Q: An arginine sits on a strand of this target, among other basic side chains, an aspartate and an isoleucine. What suits such a surface? The target is ribonuclease P protein component 1, or a domain of it: MITPQNILRHELTGLDVRVEQAQNQYLNGISGLVVRETRHMVFVKTGTGVKKVAKKGVIFRFTLPSGKRVDVTGAVLDMAPEKRINMRIKR

The starting antibody Fv, numbered sequentially along each chain, is: VH: QVQLVQSGAELKKPGSSVKVSCKASGYDFLGHSMNWVKQAPGQGLEWIGRIYVLVGFTHYNQDFKDKATLTVDKSTNTAYMELSSLRSEDTAVYYCARRESSELDDWGQGTLVTVSS VL: DIQMTQSPSTLSASVGDRVTITCKASENIKNYLSWYQQKPGKAPKLLIYGASNLQTGVPSRFSGSGSGTDFTLTISSLQPDDFATYYCGQSYSRRYTFGQGTKVEVK

In silico complex, binder last:
Amino acid sequence: MITPQNILRHELTGLDVRVEQAQNQYLNGISGLVVRETRHMVFVKTGTGVKKVAKKGVIFRFTLPSGKRVDVTGAVLDMAPEKRINMRIKR
Amino acid sequence: QVQLVQSGAELKKPGSSVKVSCKASGYDFLGHSMNWVKQAPGQGLEWIGRIYVLVGFTHYNQDFKDKATLTVDKSTNTAYMELSSLRSEDTAVYYCARRESSELDDWGQGTLVTVSS
Amino acid sequence: DIQMTQSPSTLSASVGDRVTITCKASENIKNYLSWYQQKPGKAPKLLIYGASNLQTGVPSRFSGSGSGTDFTLTISSLQPDDFATYYCGQSYSRRYTFGQGTKVEVK
Repeated sequence: MITPQNILRHELTGLDVRVEQAQNQYLNGISGLVVRETRHMVFVKTGTGVKKVAKKGVIFRFTLPSGKRVDVTGAVLDMAPEKRINMRIKR
Repeated sequence: QVQLVQSGAELKKPGSSVKVSCKASGYDFLGHSMNWVKQAPGQGLEWIGRIYVLVGFTHYNQDFKDKATLTVDKSTNTAYMELSSLRSEDTAVYYCARRESSELDDWGQGTLVTVSS
Repeated sequence: DIQMTQSPSTLSASVGDRVTITCKASENIKNYLSWYQQKPGKAPKLLIYGASNLQTGVPSRFSGSGSGTDFTLTISSLQPDDFATYYCGQSYSRRYTFGQGTKVEVK
């Protein structure tokens, strides 16, 4: 199960997310469901459509299935999802 | 194990400034934000702002944006809050608090700043 | 700017009493509501997050309920250690705001 401690090694599709803070202030407050993730982007389904959000320059707030909420610095997510998920398996 | 140890009490004159420190240990300082909260004597809690340590992003309560400046020293795991142009209404206990996954999970012991003529 | 209003401001109670404190938000904050306990000269301590989730190490006599705008903290059987001031706080907006506090004191 996804936890605050393992979120960096977990796929993000299906999580509830909110842009908590962004250098590009146009992005602040974008919230919804993560429907796709690429190397540099998170795609968020909002009430008005799908928004493409760059990982760099953004603090994301994810809501986990447990109800816990985790702030994640987008820069640490800025890599291919399959690479990120595998990099911290054993340390 | 999480510990937030703040600098000691300060007695200041109006118009001066003060820099309060909050040294963190027992967790990944870079991976978290640090929040600051004011409690005036006999009053409730008022959130001042937060800093996201890794990237240095800040967000301030608009009532404090011209009063408080938040910084970090990553090499010493220390967060700082500087209060400028001190006035008597700035007399308060100031707390640092980290947010983990719940809310403000861990708090420093508080720093009393007294501003008197 | 979401305002949080607690009631009562002061509550006199005896050991063993059921204590109920309410917190009302000026707008819908879903379940982004936390409860904190503070004793004189000490920092606040997180009790409840997400309106109803008990923080690790908090006694089970504490419980939280509510969603939207109306929230309740309940202490099922008050203990001597529970005389303190309690604050609700919201994190729905990017600016945290707190209720004005409820002092629970010895009757």

A: That is Arg61, with Arg18, Lys68, Arg69, Asp71 and Ile59 sharing the site. All the structures and binding changes here come from a computer model, not from measurement. Each round is compared with the baseline, the best design so far.

Q: The first round pairs VH F57G with VH E103D. What happens?

A: Phe57, in CDR-H2, rests on the target's Gln21, Gln23, Gly57 and Ile59; Glu103, in CDR-H3, has no lasting contact. Predicted affinity falls sharply, and the pair is dropped. No reliable pose emerges. Losing the ring is a plausible cause, though the swaps aren't tested separately.

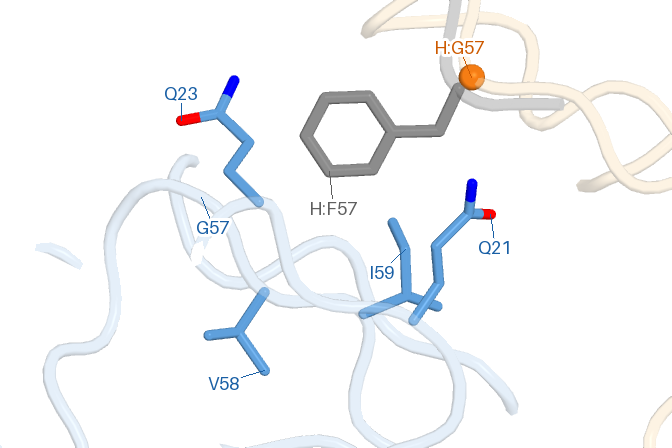
VH F57G, with the old side chain gray, the new one orange, and target residues including Gln21, Gln23 and Ile59 blue. Here and below, any dashes link polar atoms that lie close in one sampled model; a bond that most other predictions lack is treated as absent in the text.

Q: What about VL Q55E?

A: Gln55, in CDR-L2, has no steady hold on the target. The prediction stays level, so the baseline stands. Glutamate finds no partner either, and VL Tyr32 and Ser91 lose contacts with Arg61.

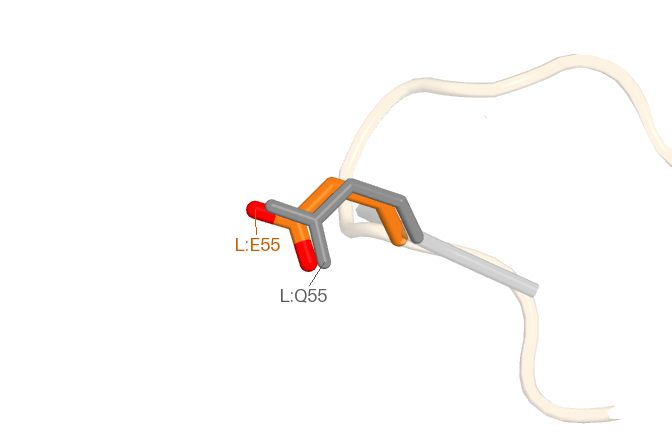
VL Q55E, with no target residue near enough to draw.

Q: And VH G31L?

A: Gly31, in CDR-H1, makes no regular contact. The swap is expected to help and joins the baseline. Leucine brushes the target's Leu8, Asp71 and Val76, and VH Arg99 gains a hydrogen bond to the Arg69 backbone, although VL Tyr32 and Ser91 lose contacts with Arg61. Covering a little more hydrophobic surface may explain the gain.

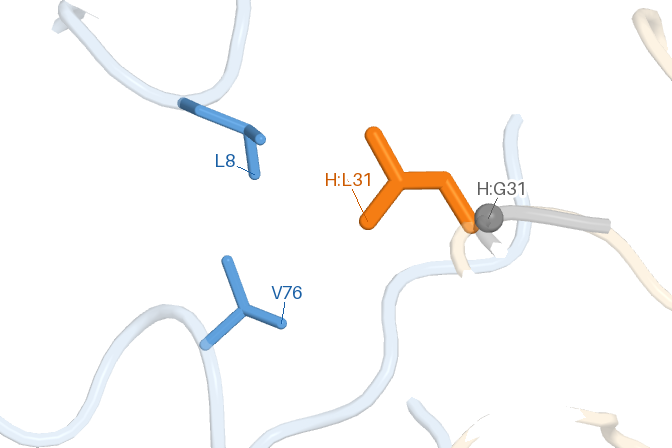
VH G31L beside the target's Leu8 and Val76.

Q: How does VH D28N fare?

A: Asp28, also in CDR-H1, has no stable partner on the target. This design comes out ahead in the prediction and becomes the baseline. Asparagine removes a negative charge but has no partner either, so the contacts don't explain the result.

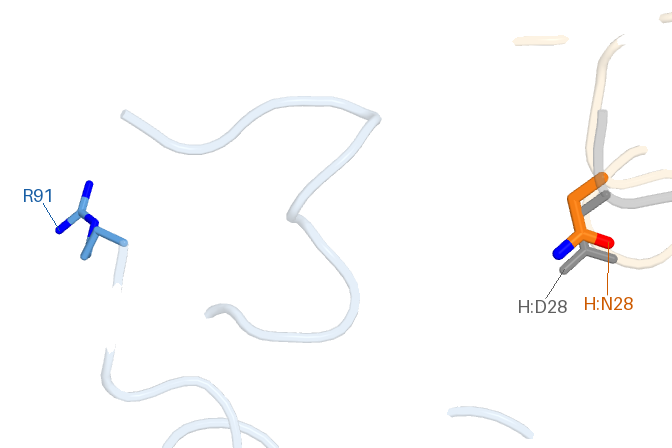
VH D28N near the target's Arg91.

Q: What does VL Y49N do?

A: Tyr49, a framework residue, lies against the target's Lys68. The variant is expected to be a weaker binder, so tyrosine stays. Asparagine loses that contact, and several others go, including VH Arg50's salt bridge to Glu20. The ring probably gives lysine's long carbon chain a surface to rest on.

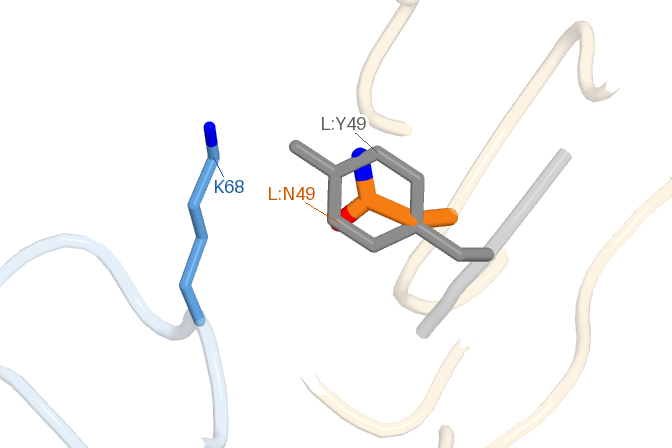
VL Y49N with the target's Lys68.

Q: And VL Y92F?

A: Tyr92, in CDR-L3, hydrogen-bonds to the target's Arg18 through its own backbone. Predicted affinity hardly moves, and the swap isn't kept. Phenylalanine makes the same bond, suggesting the hydroxyl is dispensable.

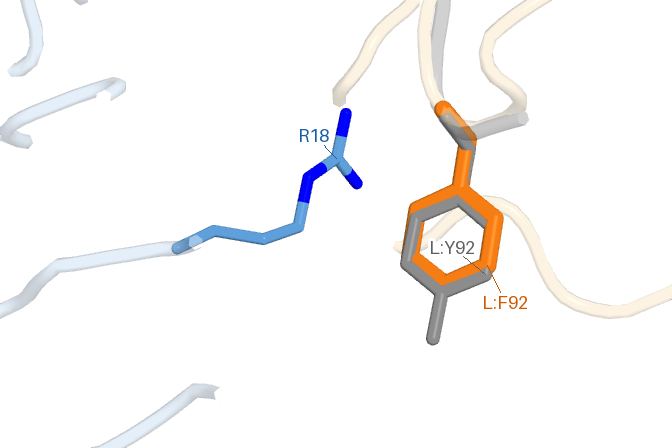
VL Y92F with the target's Arg18.

Q: What about VH Y52N?

A: Tyr52, in CDR-H2, presses on the target's Ile59 and Asp71 and hydrogen-bonds to the latter. The swap is expected to hurt badly and is discarded. Asparagine still touches Ile59 and bonds to Thr73, but loses Asp71. It is probably too short to replace a ring that combines packing with a well-placed hydroxyl.

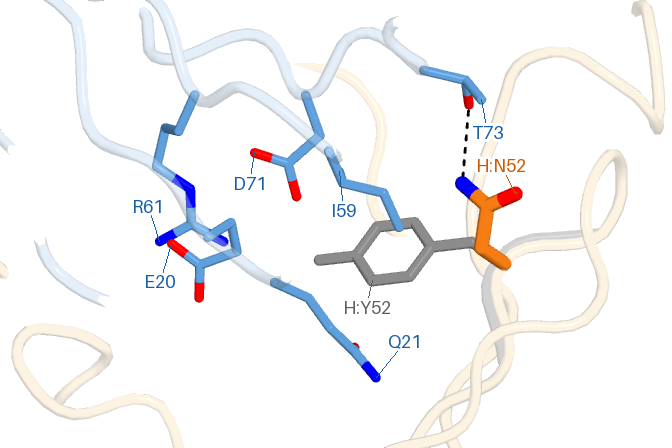
VH Y52N among target residues including Ile59, Asp71 and Thr73.

Q: How do VH R50K and VH T58I do together?

A: In CDR-H2, Arg50 forms a salt bridge with the target's Glu20 while sitting near the like-charged Arg61, and Thr58's backbone bonds to Gln21. The prediction is about even, leaving the baseline unchanged. Those interactions all persist, as lysine keeps the charge and isoleucine offers the same backbone.

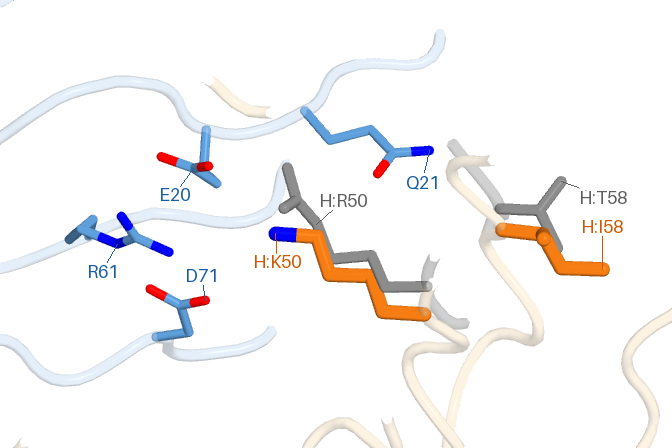
VH R50K and T58I with the target's Glu20, Gln21, Arg61 and Asp71.

Q: What happens with VH Y52S?

A: This again replaces the tyrosine that meets Ile59 and Asp71. The design comes out far behind in the prediction, so Tyr52 remains. Serine touches Ile59 but misses Asp71, and new hydrogen bonds elsewhere, to Gln21 and Arg18, don't compensate. As with asparagine, a small polar group seems to lack the necessary reach and bulk.

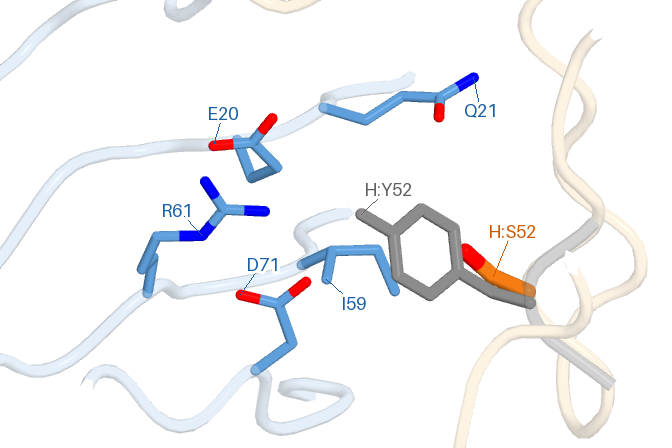
VH Y52S near target residues including Ile59 and Asp71.

Q: And VH F57N with VL Y32E?

A: Phe57 covers the target's patch around Gln21 and Ile59, while Tyr32, in CDR-L1, leans on Arg69 and hydrogen-bonds to it. Predicted affinity falls steeply, and neither is kept. Glu32 forms salt bridges with Arg18, Arg61 and Arg69, but Asn57 only grazes Gln21, and VH Tyr52 stops packing against Asp71. Charge pairing apparently can't make up for the lost rings, though the blame can't be divided.

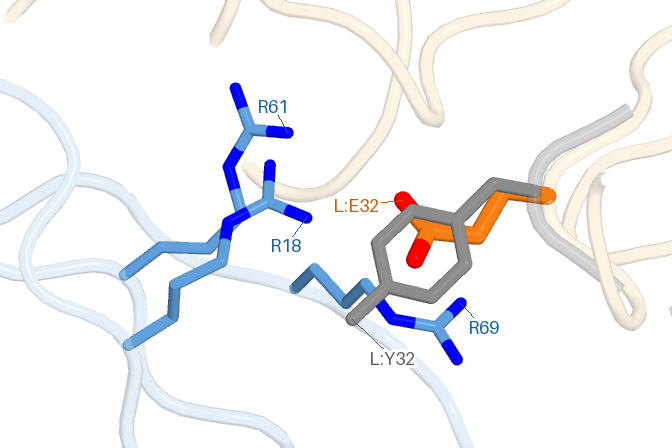
VL Y32E with the target's Arg18, Arg61 and Arg69.

Q: What about VH R99G with VL Y32W?

A: Arg99, in CDR-H3, has a salt bridge to the target's Asp71 and a bond to the Arg69 backbone, but lies near Arg61's positive charge. Tyr32 still engages Arg69. The result is expected to be a stronger binder, and both swaps enter the baseline.

Gly99 has no steady contact, while Trp32 spreads across Arg18, Arg61 and Arg69. VH Ser102 now meets Arg61, and VH Ser101 loses contacts with Pro4 and Arg69. A broad aromatic face suits arginine's flat, charged end, and removing Arg99 may ease repulsion. Either or both could be responsible.

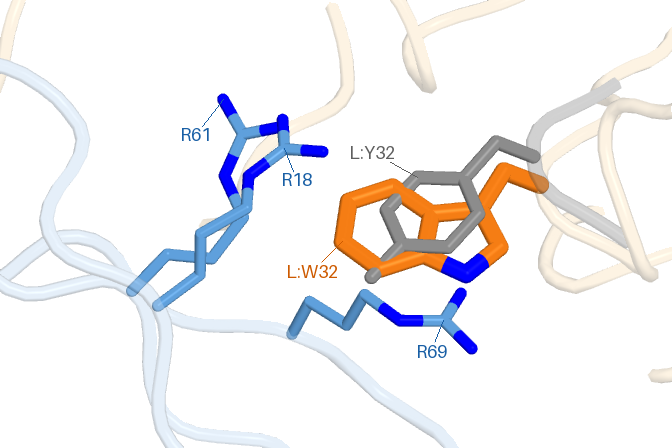
VL Y32W with the target's Arg18, Arg61 and Arg69.

Q: How do VH H59Y and VH E100T fare?

A: His59, in CDR-H2, skims the target's Gln21; Glu100, in CDR-H3, sits against Pro4 and hydrogen-bonds to Gln5. The pair comes out behind in the prediction and is dropped. Tyr59 also just skims Gln21, while Thr100 loses the Gln5 bond and only brushes Pro4 and Arg69 through Asp71. VH Ser102's packing on Arg69 goes too. The shorter side chain at 100 is the likelier cause, but isn't isolated.

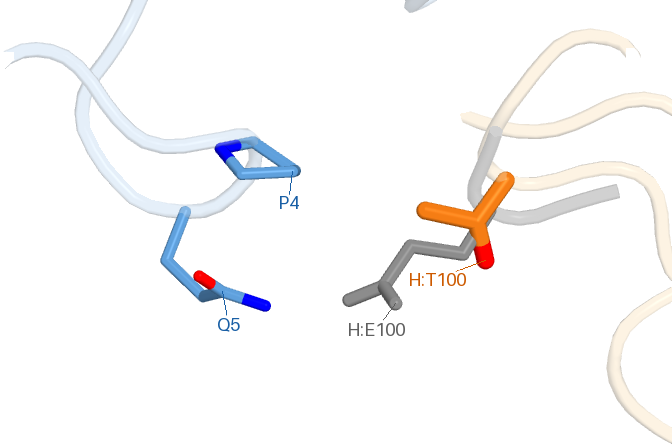
VH E100T with the target's Pro4 and Gln5.

Q: And VH H59N?

A: His59 has only that glancing contact with Gln21. The swap is expected to make little difference, so the baseline holds. Asparagine touches Gln21 just as lightly, suggesting this position contributes little.

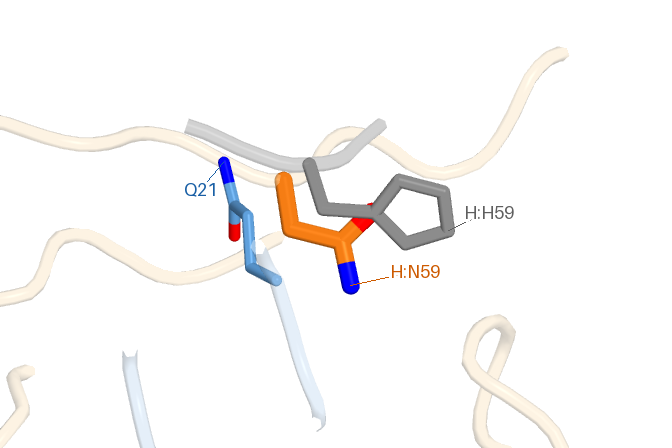
VH H59N with the target's Gln21.

Q: What does VH V55T do?

A: Val55, in CDR-H2, nestles against the target's Thr73. Predicted affinity falls, and valine stays. Threonine makes only faint contact with Ile59 and Thr73, and the hydrogen bond to Gln21 passes from VH Thr58 to VH His59. Since the two side chains are similar in shape, trading a methyl for a hydroxyl probably spoils a nonpolar fit.

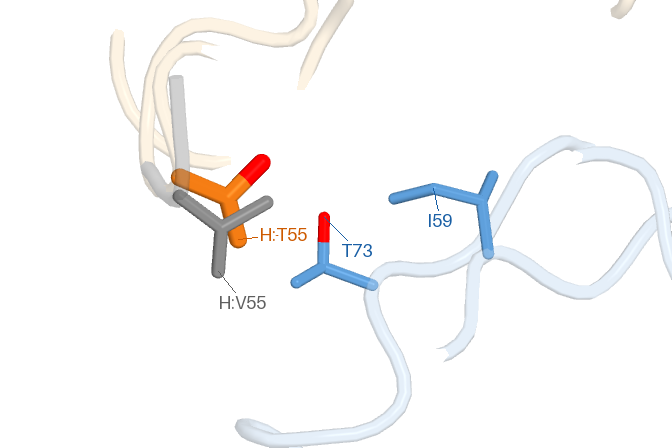
VH V55T with the target's Ile59 and Thr73.

Q: What about VH S101D?

A: Ser101, in CDR-H3, tucks against the target's Lys68. The variant is expected to be a much weaker binder and is set aside. Yet aspartate gains a salt bridge to Lys68 and a backbone bond with Arg69, and nearby VH residues pick up the target's Arg91. Meanwhile, VH Leu31 loses Leu8, Glu100 loses Gln5 and Ser102 loses packing on Arg69. That rearrangement, or the cost of stripping water from a charge, may outweigh the gains.

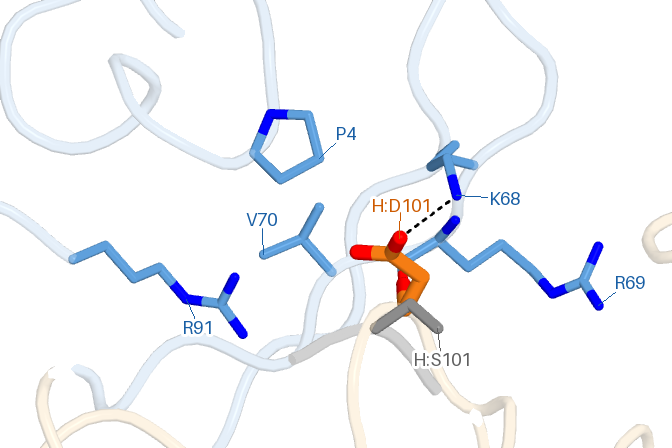
VH S101D among target residues including Lys68, Arg69 and Arg91.

Q: And VH L54Q with VH S101E?

A: Leu54, in CDR-H2, rests on the target's Thr73, and Ser101 on Lys68. Together the swaps are expected to hurt severely, and neither is adopted. There is no trustworthy pose to inspect. The result fits a poor tolerance for acid at 101, but losing leucine's nonpolar contact could also contribute.

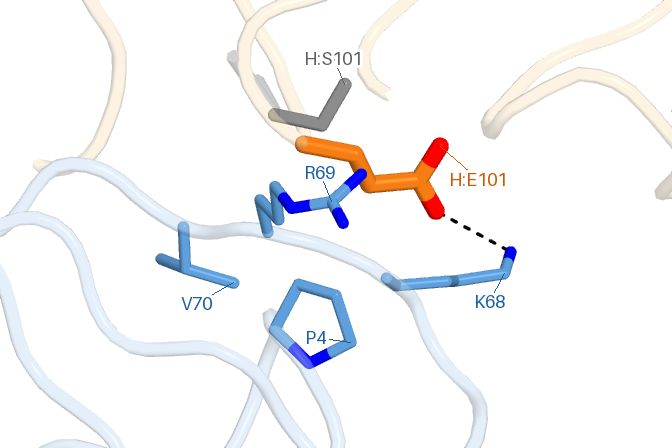
VH S101E near the target's Pro4, Lys68, Arg69 and Val70.

Q: How do VH V55Y and VH E100Y do?

A: Val55 contacts the target's Thr73, and Glu100 holds Pro4 and Gln5. This design lands far behind in the prediction, so the baseline stays. Tyr55 meets Gly57, Ile59 and Thr73 and bonds to the backbones of Gly57 and Ala75; Tyr100 keeps Pro4 and Gln5 and adds Arg91. However, VH Leu31 loses Leu8 and VH Thr58 loses its Gln21 bond. The bulky rings may shift the fit, but the contacts don't clearly explain so large a drop.

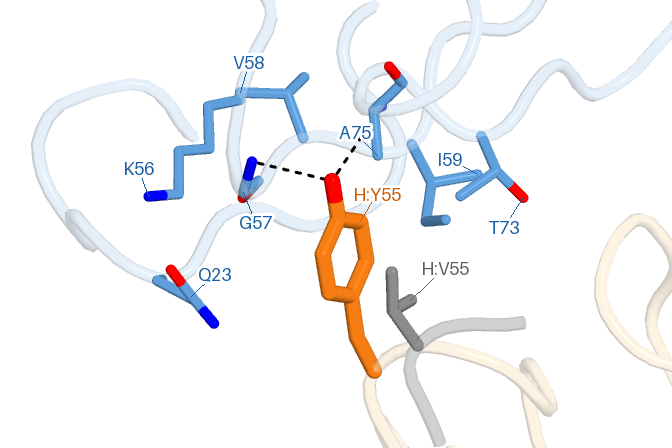
VH V55Y among target residues including Gly57, Ile59, Thr73 and Ala75.

Q: What about VL Y92I?

A: Tyr92's backbone bonds to the target's Arg18. Predicted affinity is essentially unchanged, and tyrosine is retained. Isoleucine preserves the bond, as phenylalanine does, so even the ring seems optional.

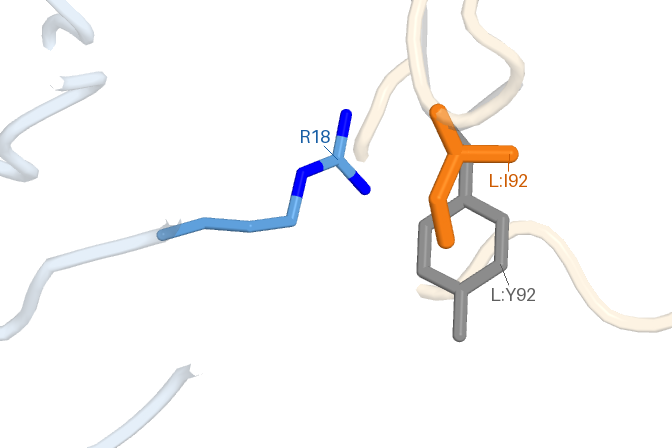
VL Y92I with the target's Arg18.

Q: Which design is best overall?

A: The one carrying VH D28N, G31L and R99G with VL Y32W. It is expected to be a much stronger binder than the start, and its modelled interface is confident. Its sequence is: VH: QVQLVQSGAELKKPGSSVKVSCKASGYNFLLHSMNWVKQAPGQGLEWIGRIYVLVGFTHYNQDFKDKATLTVDKSTNTAYMELSSLRSEDTAVYYCARGESSELDDWGQGTLVTVSS VL: DIQMTQSPSTLSASVGDRVTITCKASENIKNWLSWYQQKPGKAPKLLIYGASNLQTGVPSRFSGSGSGTDFTLTISSLQPDDFATYYCGQSYSRRYTFGQGTKVEVK

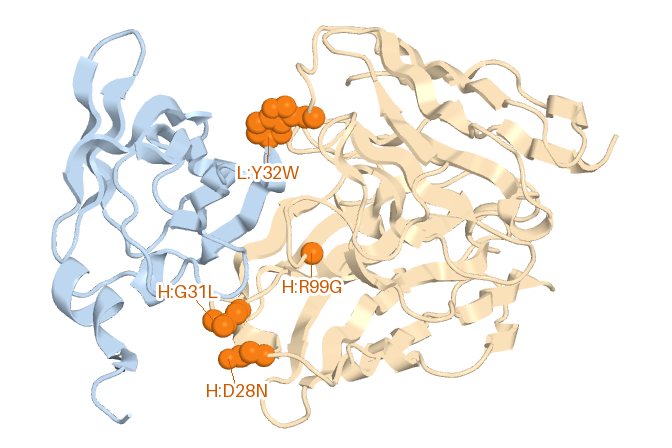
The final complex, with the target pale blue, the binder pale orange, and side chains that differ from the start as orange spheres.

Q: So what does this target want from a binder?

A: The predictions favor aromatic rings in particular places: VH Tyr52 over Ile59 with its hydroxyl at Asp71, VL Tyr49 against Lys68, and probably VH Phe57 across Gln21, Gln23 and Ile59. Over Arg18, Arg61 and Arg69, they favor VL Trp32, judged only together with glycine at VH 99.

Around those rings, they favor nonpolar side chains, with VH Leu31 at Leu8 and Val76, and VH Val55, perhaps also Leu54, at Thr73. In CDR-H3, the preferred design keeps Glu100 reaching Gln5 and a small, neutral Ser101. Asparagine is preferred to aspartate at VH 28, for unclear reasons. VL 92 and VH 58, which bond through their backbones, look tolerant, as does VH 59.

The predictions argue against shrinking the interface rings, making VH 55 polar, or adding acids simply because the site is basic. No round that introduces a negative charge comes out ahead, even when new salt bridges form.